The target is an OmpA family protein from Gemmatimonadetes, and the sequence used here may represent a single domain of it. The binding site is formed mainly by helices near the N-terminus, with contributions from loops and from the C-terminal end of the chain. It mixes nonpolar side chains with polar and charged ones.

Target sequence: MAAMEAGDFTAARELLERAVSDYPGTTCADSAPADIERAMDGEAIVARIHFDYNESAITDDAAAILQNKADALRDRSGIRLRVEGHCDERGSLEYNQALGLRRAQAAVDYLSSLGLDAARFDVVTFGEEMPLTRGSNESAWRQNRRGEFVITDGDI

The starting design is a helical minibinder of 67 residues: MFIDPESMTEEEQEEAIERFYEENKDDPEKIEEALDELMEAGVSFKILILALMKLLAARERAARRRR

Computed backbone of the complex, before any changes:
Amino acid sequence: MAAMEAGDFTAARELLERAVSDYPGTTCADSAPADIERAMDGEAIVARIHFDYNESAITDDAAAILQNKADALRDRSGIRLRVEGHCDERGSLEYNQALGLRRAQAAVDYLSSLGLDAARFDVVTFGEEMPLTRGSNESAWRQNRRGEFVITDGDI
Amino acid sequence: MFIDPESMTEEEQEEAIERFYEENKDDPEKIEEALDELMEAGVSFKILILALMKLLAARERAARRRR
Repeated sequence: MAAMEAGDFTAARELLERAVSDYPGTTCADSAPADIERAMDGEAIVARIHFDYNESAITDDAAAILQNKADALRDRSGIRLRVEGHCDERGSLEYNQALGLRRAQAAVDYLSSLGLDAARFDVVTFGEEMPLTRGSNESAWRQNRRGEFVITDGDI
Repeated sequence: MFIDPESMTEEEQEEAIERFYEENKDDPEKIEEALDELMEAGVSFKILILALMKLLAARERAARRRR
């Protein structure tokens, strides 16, 4: 059973919006506002963050994403996440394993500073070994320097 | 349709929903009643969305057949 990803939550929101638009007055349309909120919370909870080259510091853009994630997680205490650190290909495998771990830990530290229990998060690193986008160029590297968030327990 | 999220895996629930849709795709009101039952049974969000997709497909099928 695969965990829902960001695209799954976006597709769910679009489907629910279609139900409201095309079939008003039905039970599914009447309940859809709450389910749209669930889909939006899912989008926030699994949203990816990005890092600058060779850094594990949380950027302003990442902080905004983590704040929205924390808001969605606050009322959904049954949700547990795997937080994955990822790097672009530059540097040794050993160096990037350590950098990825620091990135994942920095994300969890930030969420903890917002009041969430750190026990909800499993920190892992993949270093450079799981690129989102292949390519030896700045566009691909920027996408690969990231934190991923995977729901491992609980239902949104 | 019989779905019990406490005794069935999500794969079993998905298969039951697929069979129910294939057997009832010309009767969207019956599919909507089944969706209401799923909501009361407390199924996961993923299962709920799958069932909604089937309901919308059945309604689109019925709208085309009225032509």

Its third helix supplies most of the interface, with smaller contributions from the first two. All structures and outcomes described here are computational predictions, untested by experiment. Each mutant is made from, and compared with, the best design at that point, called the parent.

Binder Leu52, in helix 3, rests against target Leu15, Leu16 and Cys28. Changing Leu52 to Glu gives a mutant that scores far below the parent. The binder can no longer be placed on the target with confidence, probably because a carboxylate would have to shed its water to enter a nonpolar patch that offers no compensating charge.

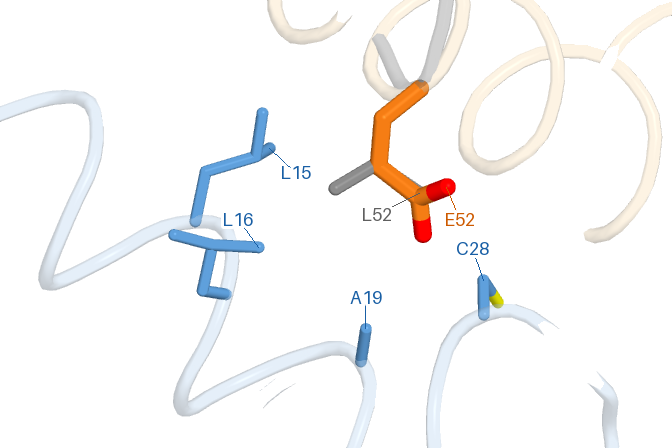
Leu52 to Glu, laid onto the parent's pose beside target Leu15, Leu16, Ala19 and Cys28, with the old side chain gray, the new one orange and target residues blue. The close-ups each come from a single predicted structure, whose polar contacts are dashed; some don't hold up in repeat predictions, and the text doesn't count them.

Further along helix 3, binder Glu60 forms a salt bridge with target Arg18. The Glu60 to Gln mutant ranks lower than the parent, and its position on the target is uncertain. Glutamine keeps nearly the same size and shape, so the missing negative charge is the likely cause.

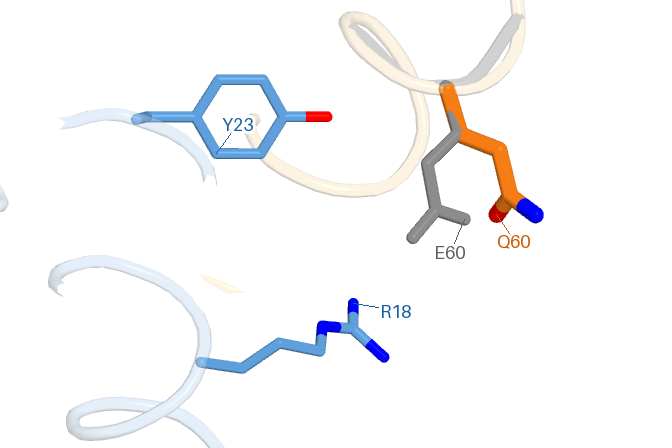
Glu60 to Gln, laid onto the parent's pose, with target Arg18 and Tyr23.

Ser44 to Asn alters a residue in the binder loop before helix 3 that only grazes target Asp155. This mutant scores below the parent and yields no reliable complex. So slight an original contact does not explain the loss, although the loop's shape may depend on the smaller serine.

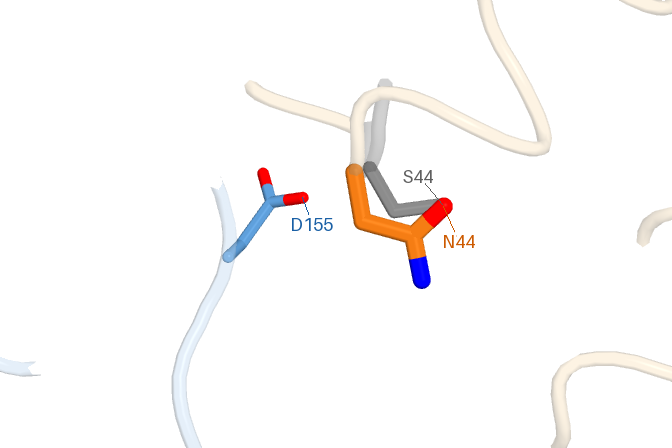
Ser44 to Asn beside target Asp155.

A double mutant combines Glu10 to Lys, in helix 1, with Glu60 to Leu. In the parent, Glu10 lies against target Met1 and Glu60 pairs with target Arg18. The combination ranks far lower, with no well-defined binding mode. Leucine cannot form the salt bridge, which fits the glutamine result, but its effect cannot be separated from that of the charge reversal at position 10.

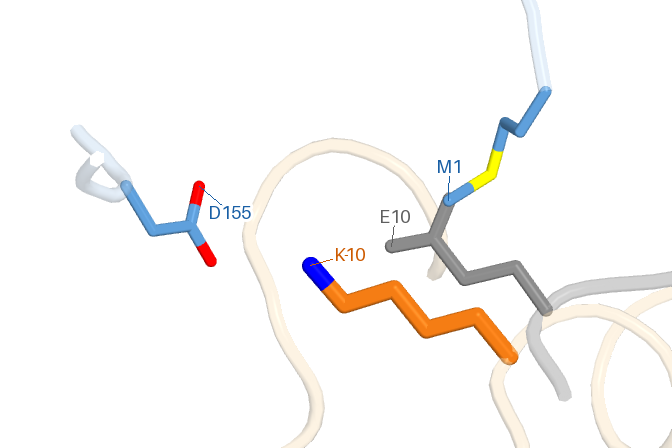
Glu10 to Lys with target Met1 and Asp155.

Binder Arg59, in helix 3, lies along target Tyr23 and Thr26. With the replacement Arg59 to Phe, the design scores above the parent and is carried forward. Phenylalanine touches the same target residues, so the gain probably reflects the quality of the contact: a rigid aromatic ring may suit the tyrosine ring and threonine methyl group better than a flexible, charged chain does.

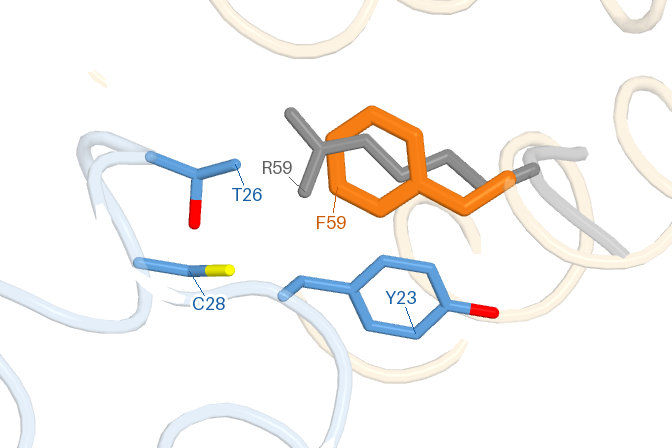
Arg59 to Phe with target Tyr23, Thr26 and Cys28.

Met39 to Tyr is next paired with Phe59 to Val. Binder Met39, in helix 2, just reaches target Ser31, while Phe59 covers target Tyr23 and Thr26. The mutant ranks lower than the parent. Tyr39 contacts target Ser31 and Asp35 and hydrogen bonds to the latter, but Val59 retains only Tyr23, and binder Glu10 loses target Met1. Reduced coverage at position 59 may outweigh the new contacts, though neither replacement is tested alone.

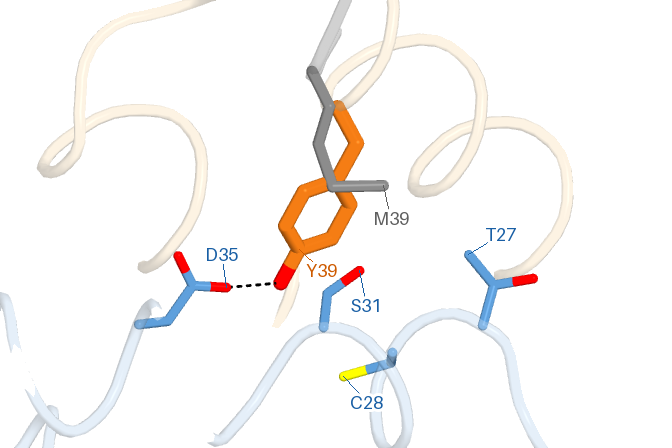
Met39 to Tyr with target Thr27, Cys28, Ser31 and Asp35.

Binder Met53, in helix 3, sits against target Leu15. Met53 to Lys leaves the ranking essentially unchanged, and the parent is retained. Lysine still touches Leu15, presumably through the hydrocarbon part of its side chain, which suggests that this position is exposed enough to accept a charged tip.

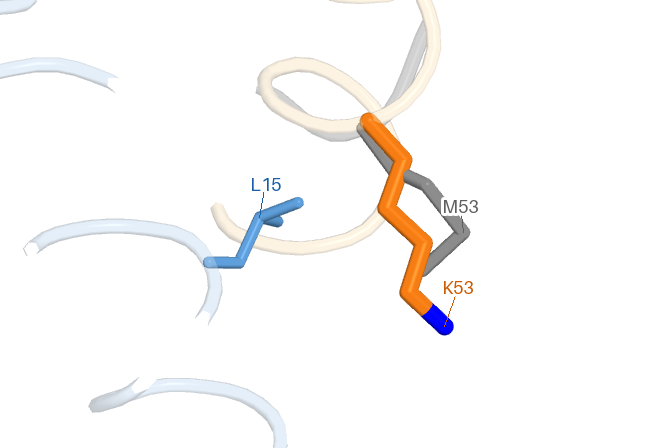
Met53 to Lys beside target Leu15.

Phe59 to Ile exchanges the ring that meets target Tyr23 and Thr26 for a branched aliphatic group. The result scores below the parent. Like valine, isoleucine keeps Tyr23 and loses Thr26, and a new hydrogen bond from binder Asp36 to target Thr27 does not make up the difference. Hydrophobicity alone seems insufficient here, and the reach and flat face of the ring probably matter.

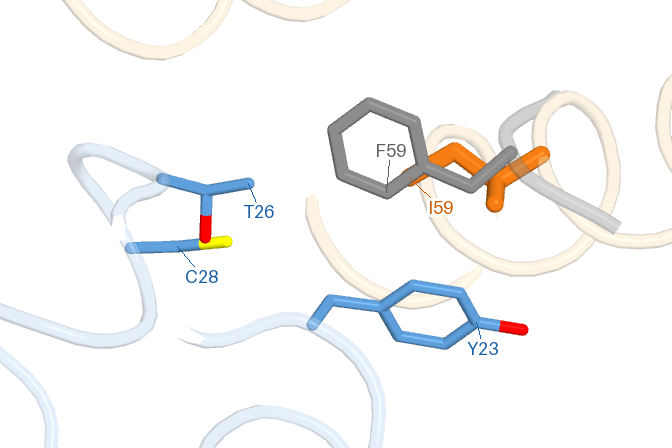
Phe59 to Ile with target Tyr23, Thr26 and Cys28.

In helix 2, binder Glu32 rests on target Thr27 and hydrogen bonds to both its backbone and its side chain. The Glu32 to Pro mutant ranks lower. Proline touches target Tyr23 instead, and the interface shifts. Binder Glu14 meets target Met1, binder Leu35 meets target Cys28, and binder Asp36 hydrogen bonds to Thr27, while binder Leu55 and Phe59 lose target Cys28 and Thr26, respectively. The glutamate's hydrogen bonds, which a proline side chain cannot make, probably help set the binder's orientation.

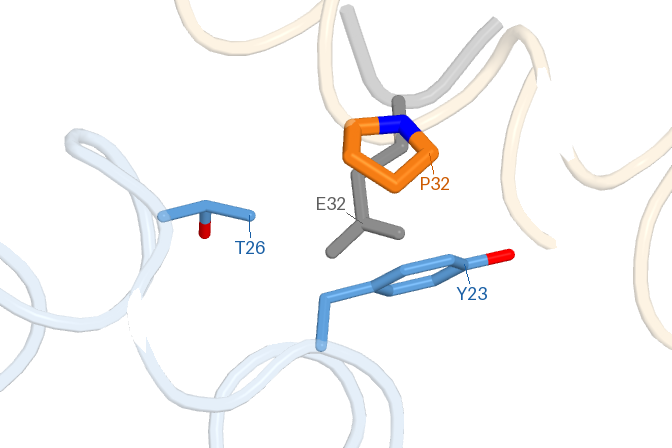
Glu32 to Pro, with the parent laid onto the mutant's pose, near target Tyr23 and Thr26.

Lys46 to Leu and Leu55 to Gln are made together in helix 3, where Lys46 contacts target Met4 and Leu55 contacts target Cys28. This pair scores far below the parent. Leu46 reaches target Met1 as well as Met4, and Gln55 stays against Cys28, so no lost contact explains the drop. A polar amide may be poorly suited to the surface around Cys28, but either replacement could be responsible.

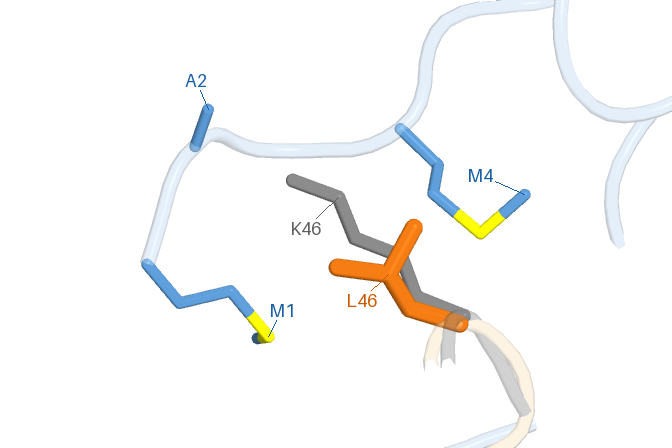
Lys46 to Leu with target Met1, Ala2 and Met4.

Another mutant joins Asp36 to Gln with Lys46 to Met, changing binder residues that touch target Thr27 and Met4, respectively. It ranks about level with the parent and is not kept. Gln36 remains on Thr27, Met46 contacts target Met1 and Met4, and binder Leu35 gains target Cys28. This apparent tolerance of a nonpolar residue at position 46 points, without proof, to Gln55 as the larger problem in the preceding mutant.

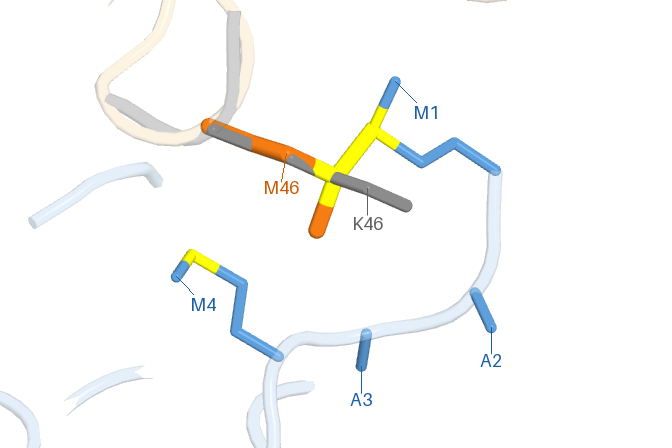
Lys46 to Met with target Met1, Ala2, Ala3 and Met4.

Binder Phe45 occupies a pocket lined by target Met4, Phe9, Ala12, Asp35, Arg38 and Ala39, and makes a backbone hydrogen bond to target Asp155. Phe45 to Leu is combined with Phe59 to Tyr, at the contact with target Tyr23 and Thr26. The mutant ranks far lower, and no dependable arrangement of the two chains emerges. Leucine plausibly leaves the pocket underfilled, although a penalty from the added hydroxyl at position 59 cannot be excluded.

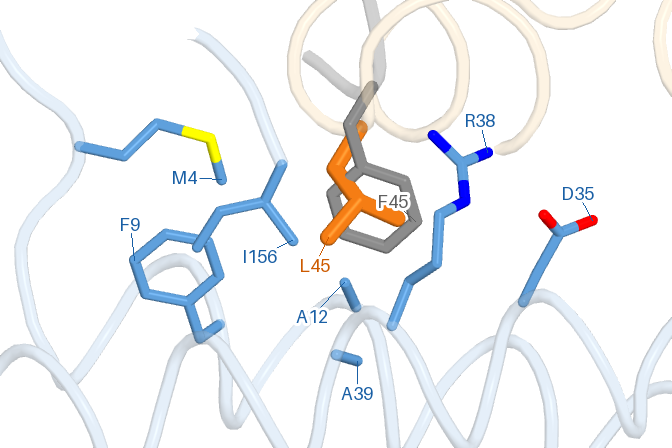
Phe45 to Leu among target Met4, Phe9, Ala12, Asp35, Arg38, Ala39 and Ile156.

Met53 to Glu returns to the binder position beside target Leu15. This mutant scores above the parent and takes its place. Glutamate touches Leu15 just as methionine and lysine do, so the contacts do not account for the gain. Since lysine makes little difference, a longer-range attraction to a positive group, perhaps target Arg18, is one possibility.

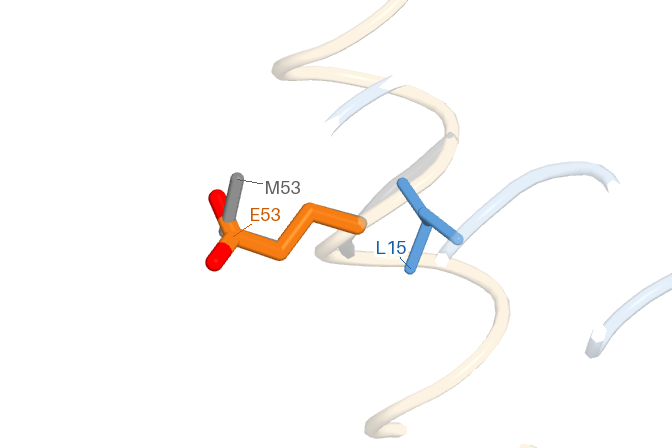
Met53 to Glu beside target Leu15.

In this parent, binder Met39 has only marginal contact with target Ser31, and binder Glu60 now merely brushes target Tyr23, without its earlier salt bridge. Met39 to Lys together with Glu60 to Asp ranks higher, and both replacements are carried forward. Lys39 hydrogen bonds to Ser31 and forms a salt bridge with target Asp35. Asp60 pairs with target Arg18 and hydrogen bonds to Tyr23 through both backbone and side chain. Elsewhere, binder Glu32 gains a hydrogen bond to the backbone of target Cys28, while binder Asp36 leaves target Thr27. Complementary charges flanking the nonpolar core probably underlie the gain, though the share of each replacement is unknown.

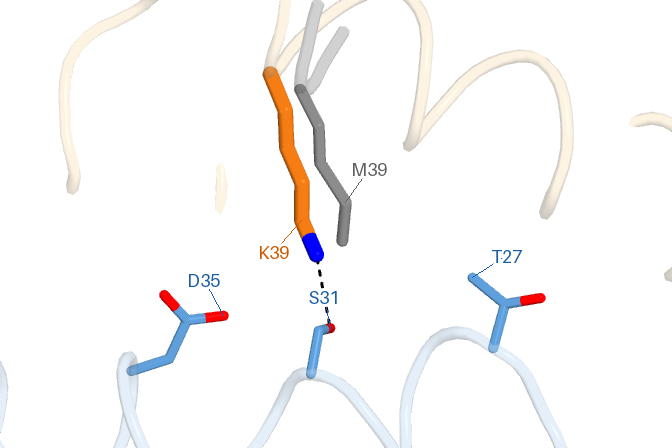
Met39 to Lys with target Thr27, Ser31 and Asp35.

Leu55 to Met places a longer, unbranched side chain where the binder's leucine meets target Cys28. The design scores below the parent. Methionine preserves that contact, and binder Glu32 adds a hydrogen bond to target Thr27, so the contacts offer no clear explanation. The compact leucine may fit more closely and give up less flexibility on binding.

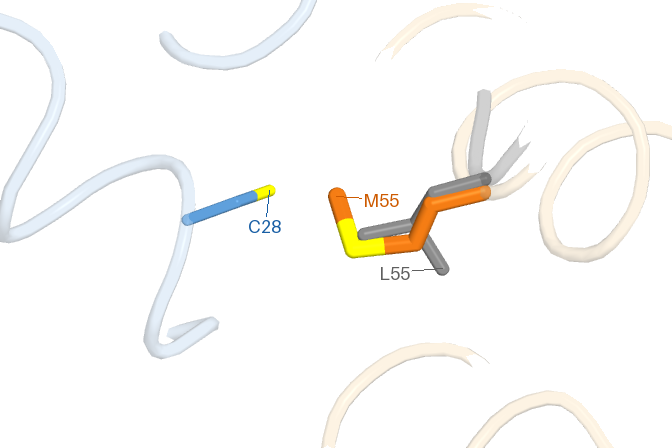
Leu55 to Met beside target Cys28.

Glu10 to Ala is tested with Lys46 to Arg. Binder Glu10 only skims target Ala2, whereas Lys46 hydrogen bonds to the Ala2 backbone and lies against target Met4. The ranking hardly moves, and the parent stands. Ala10 touches target Met1, and Arg46 keeps Met4 but loses the hydrogen bond. The target's N-terminal segment appears to accommodate several arrangements, although opposing effects could cancel.

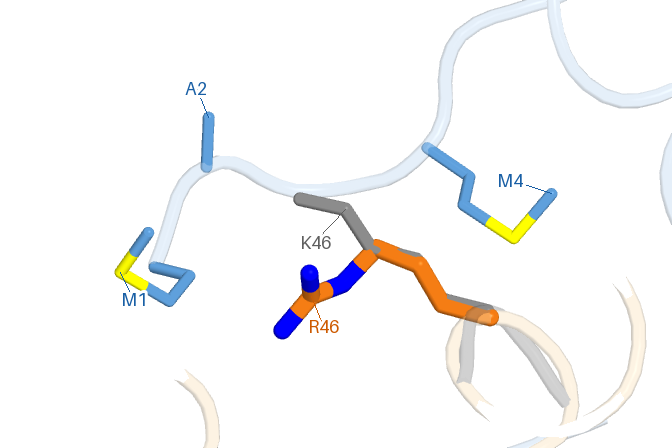
Lys46 to Arg with target Met1, Ala2 and Met4.

Near the end of helix 3, binder Ala63 makes glancing contact with target Tyr23. Ala63 to Arg scores on a par with the parent and is not adopted. The arginine lies against Tyr23 and hydrogen bonds to it, but also brings its positive charge close to target Arg18. Repulsion may offset the added contact.

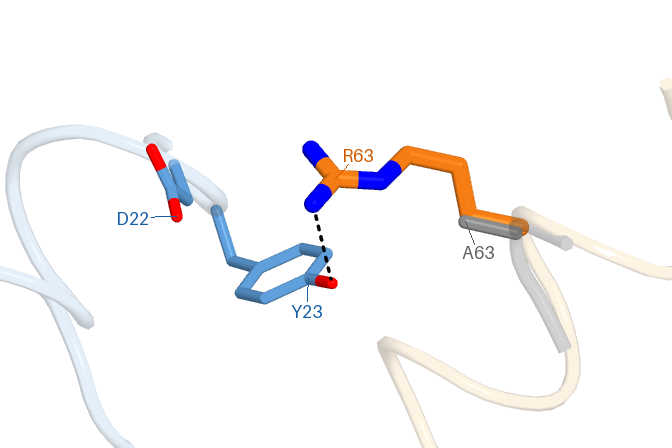
Ala63 to Arg with target Asp22 and Tyr23.

Binder Leu48, in helix 3, lightly touches target Asp35 and Arg38. Changing Leu48 to Ile makes no appreciable difference to the ranking, so leucine stays. Isoleucine retains only a faint contact with Arg38, consistent with a peripheral position where either isomer serves.

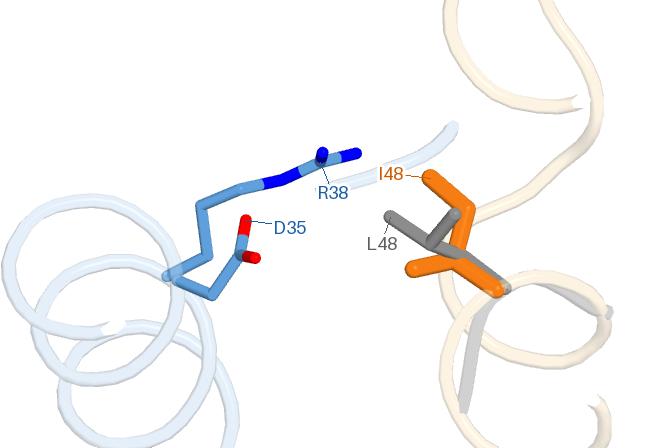
Leu48 to Ile with target Asp35 and Arg38.

The best design overall carries Met39 to Lys, Met53 to Glu, Arg59 to Phe and Glu60 to Asp. It ranks far higher than the starting design, and its interface is predicted with confidence.

Final sequence: MFIDPESMTEEEQEEAIERFYEENKDDPEKIEEALDELKEAGVSFKILILALEKLLAAFDRAARRRR

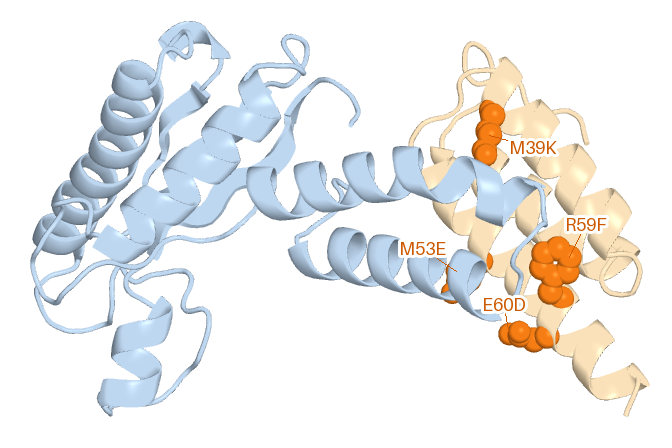
The final complex, with the target pale blue, the binder pale orange and the side chains that differ from the starting design shown as orange spheres.

Against this target, the predictions favor a nonpolar helical face with an aromatic residue at each end. Binder Phe45 fills the pocket around target Met4, Phe9 and Ala12, while Phe59 spans target Tyr23 and Thr26. Between them, binder Ile49, Leu52, Leu55 and Leu56 cover the surface formed by target Ala12, Leu15, Leu16, Ala19 and Cys28. The case for Ile49 and Leu56 rests on modelled contacts alone, since neither is varied.

Around that core, the predictions favor matched polar partners: binder Glu32 for the backbone of target Thr27 and Cys28, a lysine at position 39 for target Ser31 and Asp35, and an acidic residue at position 60 for target Arg18. Glutamate is also preferred at binder position 53, for reasons that remain unclear, while positions 46, 48 and 63 appear to allow some variation.

The predictions disfavor a carboxylate at binder position 52, loss of the negative charge at 60, proline at 32, asparagine at 44, methionine at 55 and a branched aliphatic residue at 59. Leucine at 45 and glutamine at 55 are also best avoided, although the evidence against each comes only from a double mutant.